Side-chain replacements in a nanobody against a DUF4440 protein

The target was the DUF4440 domain-containing protein from Mycolicibacterium.

Target sequence: MADELFDVLIALEHRGWQSLCDGTGGDFCRDVLAEDVLLELGDGVIMDRVALTQTLGATQARMPPWTGYQIAGAHLLSVGAKAAAVEYIGTGYPGGGDPAFVATVCSVYRRTGRDWKLVLCRHTG

Starting nanobody, numbered sequentially along the chain: QVQLQESGGGLVQAGGSLRLSCAASGSVSNIYEMGWYRQAPGKQRELVAHSTIGGSTNYADSVKGRFTISRDNAKNTVYLQMNSLKPEDTAVYYCNALKGVSMFGPIDYWGQGTQVTVSS

This is the structural model for those sequences.
């Protein structure tokens, strides 16, 4: 049960990071973000789904696809019967000699029916 | 939040020069790219030049050889040296900073703009 849940949630996190490498960020956001998601991405500003979608529409083509990423030290945090979190250290590799992006990530998911949706994500550096 | 403050705009005769500056403050870690866009009345905003933290630069064709972008990473400041100015360079010039984020892609921030007017 817990191992299966961990595998499901970490696979969603991998899908998110991979989307920066292959340009599928729109699909990831459409499929995985809850309608009421809140995102705090390391600058003290909280974004909702609308703000994120508008921002990504404007910025996605301005960076080349990342060359890779890493997820390290991931573990599951139980929140409730239909809610769980994963916490890990994420590293993104932009390539071209540019510095890697590194953040501690906490992602909270809520189950609705058969699906797990991201409801809260916070990055700390 | 990142705040961007432009300076250096103004009125100049064709053939003249101006130097724009843009200083970033606030949450300035992980700023991947800083640069300049411009918007003339009735036109869409267009890229002028940008510089990445690693030193890569890109210029619009219309400004190559006349404009030079430079960046001071320690001060989180970007500069645009504009030489051989033409009336068609007249626009509001906006500073932009692109901040790298994790699995959700990059997020950018805009300055309030500075007017550049080139008289013939």
């Amino acid at each position: 049960m817990a191992d299966e849940l961990f595998d499901v949630l970490i696979a969603l996190e991998h899908r998110g990071w991979q989307s920066l490498c292959d340009g599928t960020g729109g699909d990831f956001c459409r499929d995985v973000l809850a309608e009421d998601v809140l995102l705090e991405l390391g600058d003290g500003v909280i974004m909702d789904r609308v703000a994120l979608t508008q921002t990504l529409g404007a910025t996605q083509a301005r960076m080349p696809p990342w060359t890779g990423y890493q997820i390290a030290g991931a573990h599951l945090l139980s929140v409730g019967a239909k809610a769980a979190a994963v916490e890990y250290i994420g590293t993104g590799y932009p390539g071209g000699g540019d510095p890697a992006f590194v953040a501690t990530v906490c992602s909270v998911y809520r189950r609705t029916g058969r699906d797990w949706k991201l409801v809260l994500c916070r990055h700390t550096g | 939040q990142v705040q961007l403050q432009e300076s250096g705009g103004g009125l100049v005769q064709a053939g003249g020069s101006l130097r724009l500056s843009c200083a970033a403050s606030g949450s300035v870690s992980n700023i991947y790219e800083m640069g300049w866009y411009r918007q003339a009345p009735g036109k869409q905003r267009e890229l002028v030049a940008h510089s990445t933290i690693g030193g890569s630069t890109n210029y619009a064709d219309s400004v190559k050889g006349r404009f030079t972008i430079s960046r001071d990473n320690a001060k989180n400041t970007v500069y645009l040296q504009m030489n051989s100015l033409k009336p068609e360079d007249t626009a509001v010039y906006y500073c932009n900073a692109l901040k790298g984020v994790s699995m959700f892609g990059p997020i950018d921030y805009w300055g309030q703009g500075t007017q550049v007017t080139v008289s013939s």

All structures, and all judgments of whether binding rose, fell or held, were computed rather than measured.

1. The binder's framework asparagine 96, which hydrogen-bonded to target Arg62, was changed to lysine. By prediction, this variant probably bound less strongly than the starting design, which remained the current lead. No reliable structure of the complex emerged. A likely reason was that lysine put a positive charge beside a positive arginine, where a neutral amide had accepted a hydrogen bond.

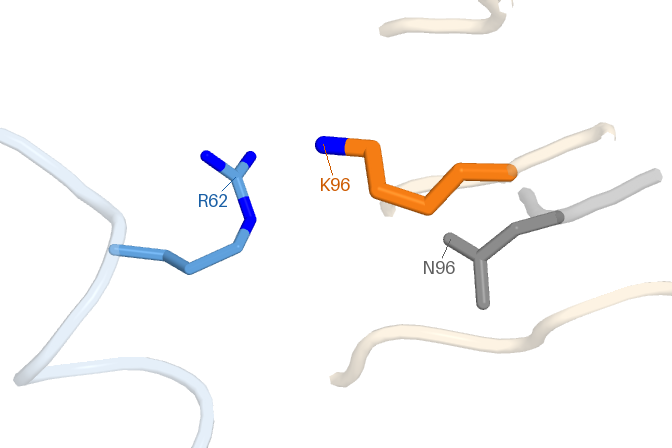
Binder asparagine 96 to lysine beside target Arg62, with the old side chain in gray, the new one in orange and the target residue in blue. These views use one predicted model apiece and draw its polar contacts as dashes; the text goes by what most predictions agree on, which may be fewer bonds.

2. In the binder's CDR3, tyrosine 109 was changed to asparagine. The tyrosine had hydrogen-bonded to target Asp43. In this model, the replacement appeared to leave the binder worse at binding the target. The variant could not be placed with confidence, so its contacts were unknown, but asparagine may have been too short to interact usefully with this part of the target.

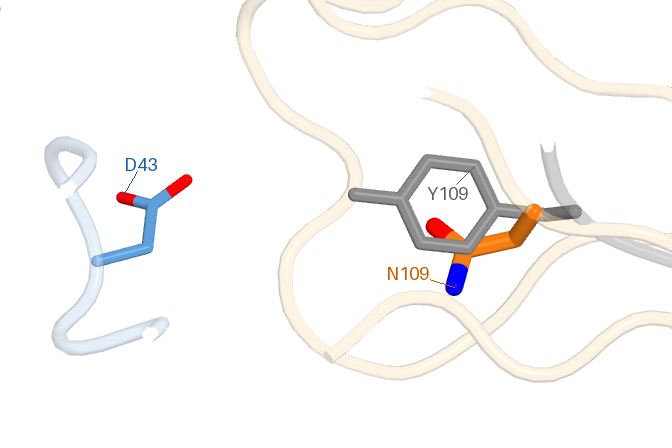
Binder tyrosine 109 to asparagine, shown with target Asp43.

3. Tyrosine 32 to methionine altered a binder CDR1 residue that lay against target Met63 and Asp98 and hydrogen-bonded to the latter. When assessed, the binder was predicted to underperform the current lead. Its position on the target was uncertain. Methionine kept some hydrophobic bulk but offered neither a flat ring nor a hydroxyl, and either loss could have mattered.

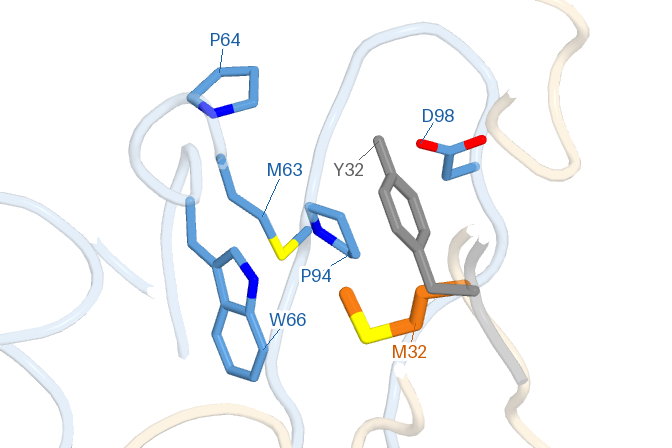
Binder tyrosine 32 to methionine among target Met63, Pro64, Trp66, Pro94 and Asp98.

4. This binder variant combined glutamate 33 to valine in CDR1 with phenylalanine 104 to valine and proline 106 to leucine in CDR3. Glu33 had formed a salt bridge with target Arg62, and Phe104 had sat among target Phe28, Leu39, Leu41, Leu52, Leu118 and Cys121. Pro106 had touched target Thr59 and Met63, its backbone hydrogen-bonding to Thr59. With these replacements applied, predicted binding was reduced. No dependable complex was obtained. Valine plausibly underfilled the hydrophobic pocket around Phe104, although the three effects could not be separated.

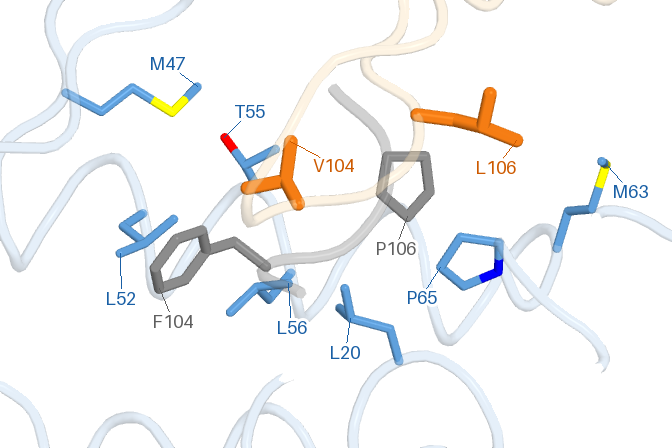
Binder phenylalanine 104 to valine and proline 106 to leucine, with target residues including Leu20, Leu52, Leu56 and Met63.

5. Binder proline 106, which rested on target Thr59 and Met63, was changed to asparagine. The variant probably bound less strongly, according to the prediction, and its placement was unresolved. Proline restricts the backbone and presents a small nonpolar surface, so a more flexible, polar residue may have disturbed both the shape of CDR3 and its fit.

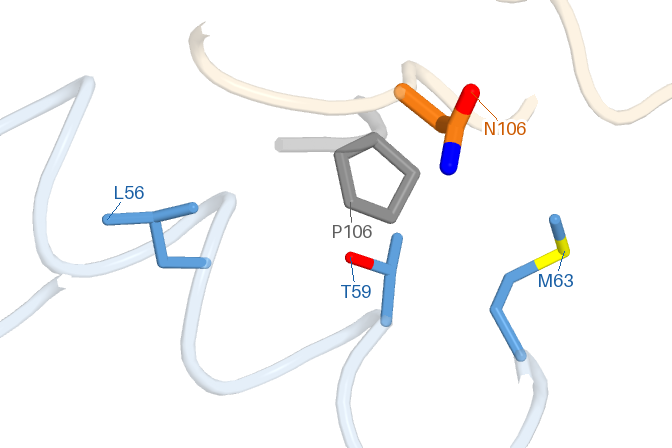
Binder proline 106 to asparagine near target Leu56, Thr59 and Met63.

6. Asparagine 30 to serine shortened a binder CDR1 side chain that touched target Phe101. In this model, the binder appeared no better or worse at binding the target, and the replacement was not kept. Serine still touched Phe101, which suggested that either small polar residue could supply this contact.

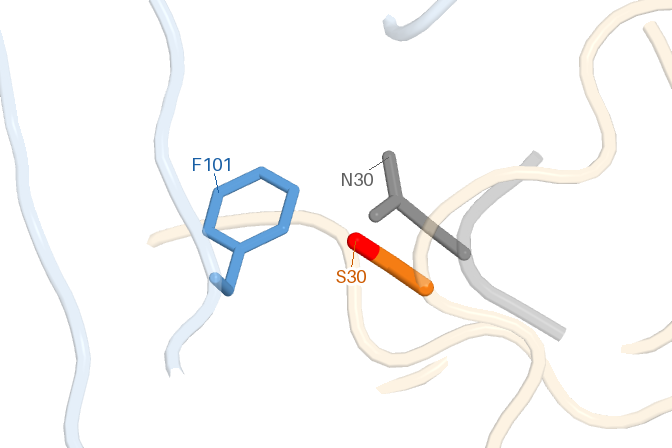
Binder asparagine 30 to serine beside target Phe101.

7. Tyrosine 32 to methionine, asparagine 96 to lysine and tyrosine 109 to glycine were made together in the binder. The old residues had hydrogen-bonded to target Asp98, Arg62 and Asp43, respectively. On assessment, the variant was expected to underperform the current lead. It gave no trustworthy complex. The first two replacements had each been unfavorable alone, so the result said little about glycine at position 109.

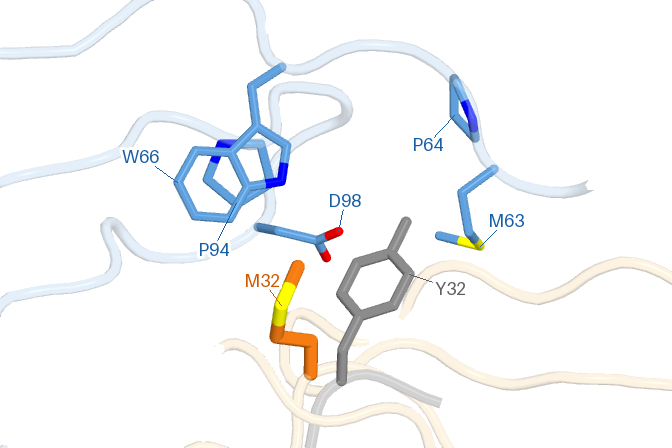
Binder tyrosine 32 to methionine in the combined variant, with target Met63, Pro64, Trp66, Pro94 and Asp98.

8. Binder tyrosine 32, the partner of target Met63 and Asp98, was changed to isoleucine. With this replacement applied, modelled binding was greatly reduced, and the new contacts could not be established. Like methionine, isoleucine lacked the ring and hydroxyl. Its branching close to the backbone may have made it still harder to accommodate, and hydrophobicity alone seemed insufficient here.

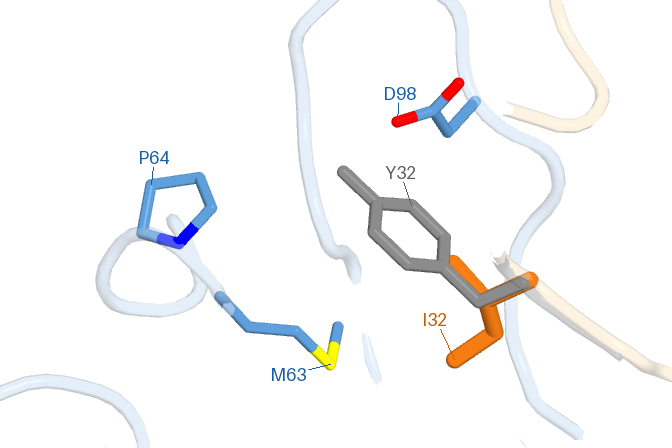
Binder tyrosine 32 to isoleucine, superimposed on the earlier design's pose, with target Met63, Pro64 and Asp98.

9. Isoleucine 107 to phenylalanine enlarged a binder CDR3 residue lying against target Met47 and Thr55. By prediction, the variant probably bound as strongly as the current lead, and it was not adopted. The ring kept Thr55 and exchanged Met47 for Leu41. Binder Tyr32 reached target Phe101, and binder Val101 gained contact with target Trp17 and a backbone hydrogen bond to His123, while binder Pro106 no longer rested on Thr59. The site seemed to absorb a larger hydrophobe by rearranging, without net benefit.

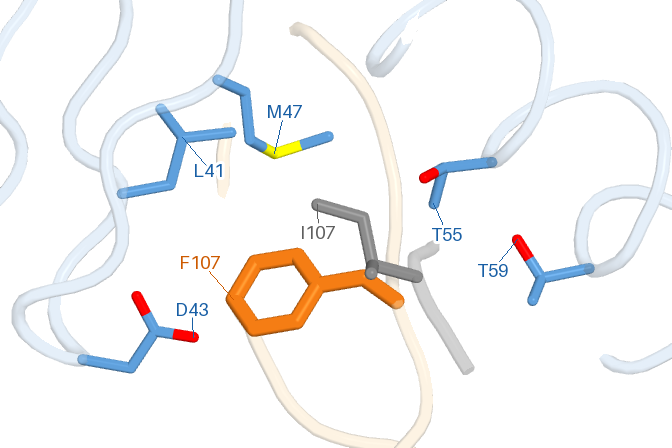
Binder isoleucine 107 to phenylalanine among target Leu41, Asp43, Met47, Thr55 and Thr59.

10. Binder glutamate 33, salt-bridged to target Arg62, was changed to glycine. In this model, the replacement appeared to leave the binder worse at binding the target. No convincing bound arrangement was found. Glycine removed the charge but also freed the backbone, so the penalty could have come from a looser CDR1 and did not prove that the salt bridge was needed.

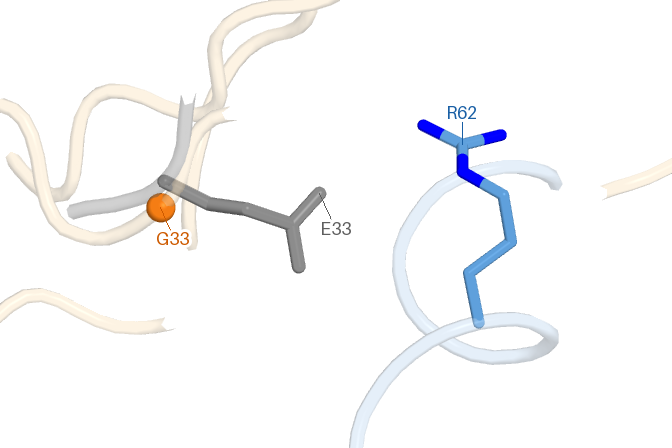
Binder glutamate 33 to glycine beside target Arg62.

11. Glycine 100 to isoleucine added a side chain in the binder's CDR3, where the glycine had only grazed target Phe101. When assessed, the binder was predicted to outperform the starting design by a wide margin, and it became the current lead. Ile100 nestled against target Met63, Trp66 and Phe101, probably filling a hydrophobic space that glycine had left empty. Binder Asn30 also gained a hydrogen bond to the backbone of target Ala100, and binder Lys99 and Ser102 reached target Asp43 and Leu41, respectively. Binder Gln1 lost contact with target Val45, as did binder Asp108 with target Thr59.

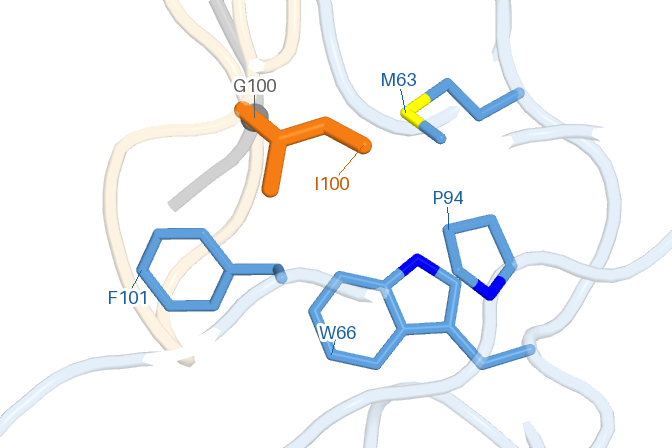
Binder glycine 100 to isoleucine among target Met63, Trp66, Pro94 and Phe101.

12. The binder, now carrying Ile100, received asparagine 30 to glutamate, tyrosine 32 to methionine and, in CDR3, leucine 98 to tyrosine. Asn30 had engaged target Ala100 and Phe101, Tyr32 had lain on target Met63, Pro64 and Asp98, and Leu98 had touched target Thr59 and Arg62. With these applied, computed binding was sharply reduced, and the complex could not be modelled reliably. Methionine 32 had already been unfavorable alone. Repulsion between Glu30 and target Asp98, or crowding by Tyr98, might have contributed, but neither was tested separately.

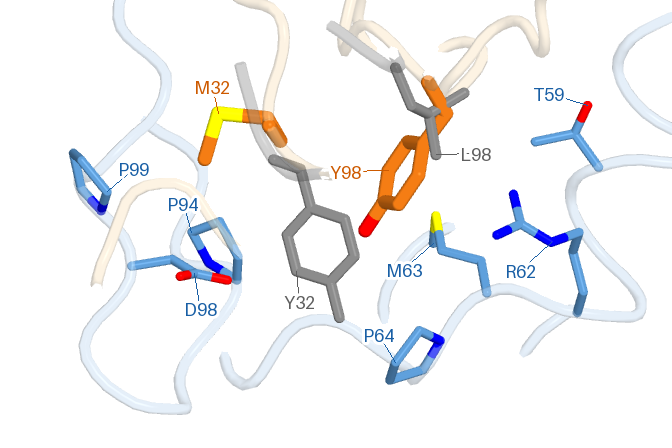
Binder tyrosine 32 to methionine and leucine 98 to tyrosine, with target residues including Thr59, Arg62, Met63 and Asp98.

13. In the binder's CDR2, isoleucine 53, which touched target Asp98 and Pro99, was changed to tyrosine. The variant probably bound more strongly, according to the prediction, and became the current lead. Tyr53 kept the same partners, while binder framework Tyr37 regained a hydrogen bond to target Arg62 seen in the starting design. Aromatic rings often stack well against proline, which may have helped, although the contacts did not clearly explain the gain.

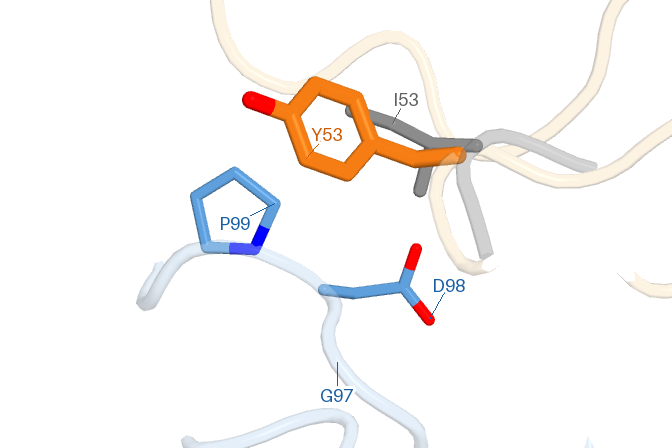
Binder isoleucine 53 to tyrosine beside target Gly97, Asp98 and Pro99.

14. Binder tyrosine 109, still hydrogen-bonded to target Asp43, was changed to lysine. In this model, binding appeared no better or worse, and the current lead stood. Lys109 found no stable partner, and the links from binder Tyr37 to target Arg62 and from binder Lys99 to Asp43 were lost. Meanwhile, binder Val2 gained a backbone hydrogen bond to Asp43, and binder Phe104 reached target Phe28 and Leu118. These shifts may have balanced out, leaving the tyrosine's hydrogen bond dispensable in this setting.

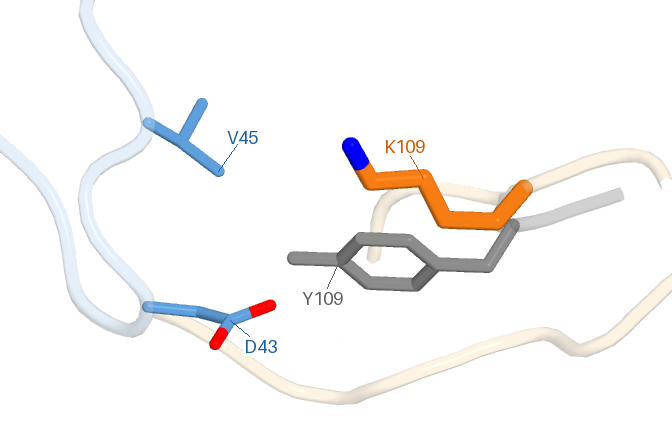
Binder tyrosine 109 to lysine near target Asp43 and Val45.

15. Serine 56 to arginine altered a binder CDR2 position with no persistent target contact. On assessment, the variant was predicted to perform like the current lead and was not carried forward. Arg56 formed a salt bridge with target Asp98 and a hydrogen bond to the backbone of target Gly96. The cost of stripping water from charged groups and ordering a long side chain may have cancelled the value of these bonds.

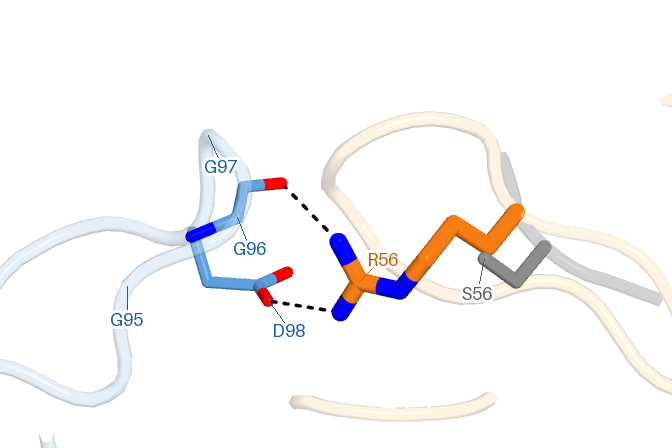
Binder serine 56 to arginine alongside target Gly95, Gly96, Gly97 and Asp98.

16. Glutamate 33 to tyrosine, phenylalanine 104 to glycine and proline 106 to glutamate were combined in the binder. Glu33 had paired with target Arg62, Phe104 had contacted target Leu39, Leu41, Leu52 and Cys121, and Pro106 had rested on target Thr59 and Met63. With these applied, expected binding was greatly reduced. Tyr33 lay against Arg62 and hydrogen-bonded to its backbone, and Glu106 bonded to the backbones of Arg62 and Met63, but Gly104 only skimmed the target. Binder Leu98, Ile100 and Val101 lost their respective contacts with target Thr59, Trp66 and Gly42. An emptied pocket and a loosened CDR3 plausibly outweighed the new bonds, though no single replacement could be blamed.

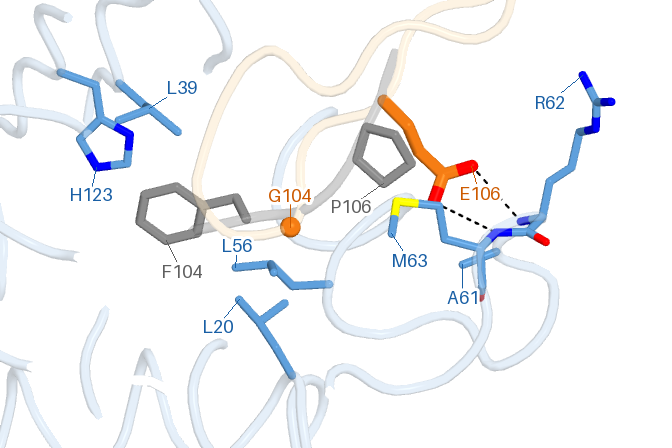
Binder phenylalanine 104 to glycine and proline 106 to glutamate, with target residues including Leu20, Leu39, Leu56, Arg62 and Met63.

17. Binder glutamate 33, the salt-bridge partner of target Arg62, was changed to serine. By prediction, the variant probably bound as strongly as the current lead, which was retained. Ser33 made no lasting target contact, binder Phe104 gained target Phe28, and binder Ile100 lost target Pro94. The salt bridge thus seemed optional here. Glycine's earlier penalty may have reflected backbone flexibility, or a starting design less able to tolerate the loss.

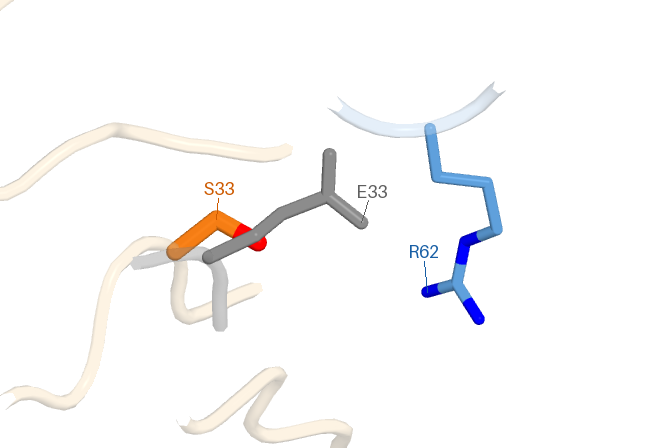
Binder glutamate 33 to serine beside target Arg62.

18. The binder's CDR3 received methionine 103 to arginine, isoleucine 107 to leucine and tyrosine 109 to arginine. Met103 had touched target Gly16, Trp17 and His123, with a backbone hydrogen bond to His123. Ile107 had only brushed target Val45, Met47, Thr55 and Thr59, and Tyr109 had bonded to target Asp43. In this model, the replacements appeared to leave the binder better at binding the target, and all were kept. Arg103 retained the Trp17 contact and the backbone bond, adding a salt bridge to target Glu13 and a hydrogen bond to target Ser107. Leu107 settled against target Leu41, Val45, Met47 and Leu56, whereas Arg109 scarcely reached Val45. The links from binder Tyr37 to target Arg62 and from binder Lys99 to Asp43 were lost. Charge pairing at 103 and closer packing at 107 were both plausible contributors, but neither was isolated.

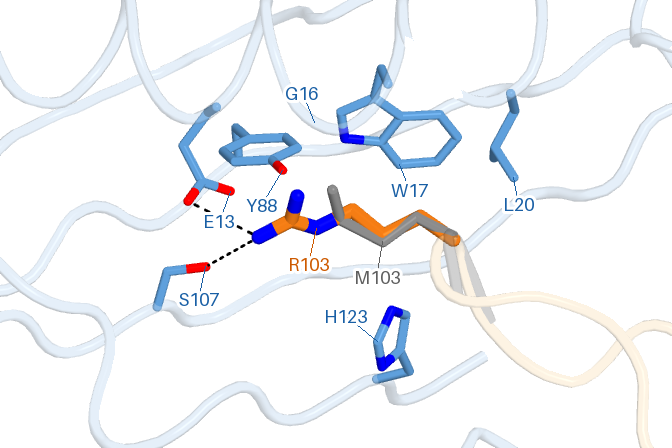
Binder methionine 103 to arginine, with target residues including Glu13, Trp17, Ser107 and His123.

The best design overall carried Tyr53, Ile100, Arg103, Leu107 and Arg109. It was predicted to bind far better than the starting nanobody, and its interface was modelled with confidence.

Final sequence: QVQLQESGGGLVQAGGSLRLSCAASGSVSNIYEMGWYRQAPGKQRELVAHSTYGGSTNYADSVKGRFTISRDNAKNTVYLQMNSLKPEDTAVYYCNALKIVSRFGPLDRWGQGTQVTVSS

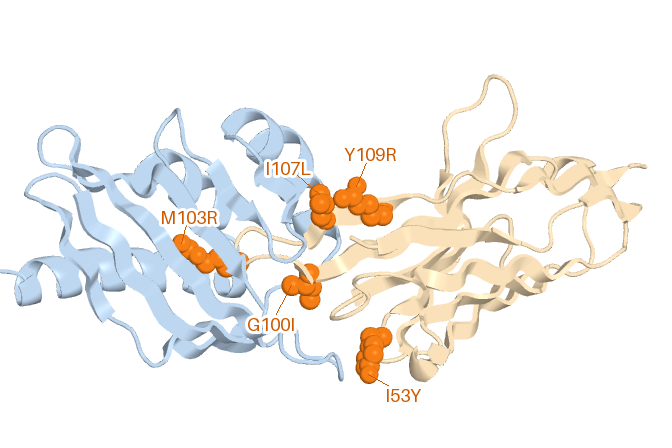
The whole final complex, with the target in pale blue, the binder in pale orange and the side chains that differ from the start as orange spheres.

The predictions favored a binder whose CDR3 filled the target's hydrophobic surfaces. The clearest evidence was isoleucine at binder position 100, against target Met63, Trp66, Pro94 and Phe101. Proline was preferred to asparagine at 106, and phenylalanine at 104 occupied the leucine-rich pocket, although it was only ever replaced alongside other residues. Arginine at 103, facing target Glu13, and leucine at 107, against target Leu41 and Met47, were favored as part of a set with Arg109.

Around this core, the predictions favored tyrosines at binder positions 32 and 53, beside the target loop bearing Asp98 and Pro99, and a neutral hydrogen-bond acceptor at binder position 96, facing target Arg62. The binder tolerated serine at 30 or 33, arginine at 56, phenylalanine at 107 and lysine at 109, each without predicted gain. The choices to avoid were methionine or isoleucine at 32, glycine at 33, lysine at 96, asparagine at 106 or 109, and probably any small residue at 104. New polar bonds did not by themselves ensure better predicted binding, and the largest gain came from placing a nonpolar side chain where there had been none.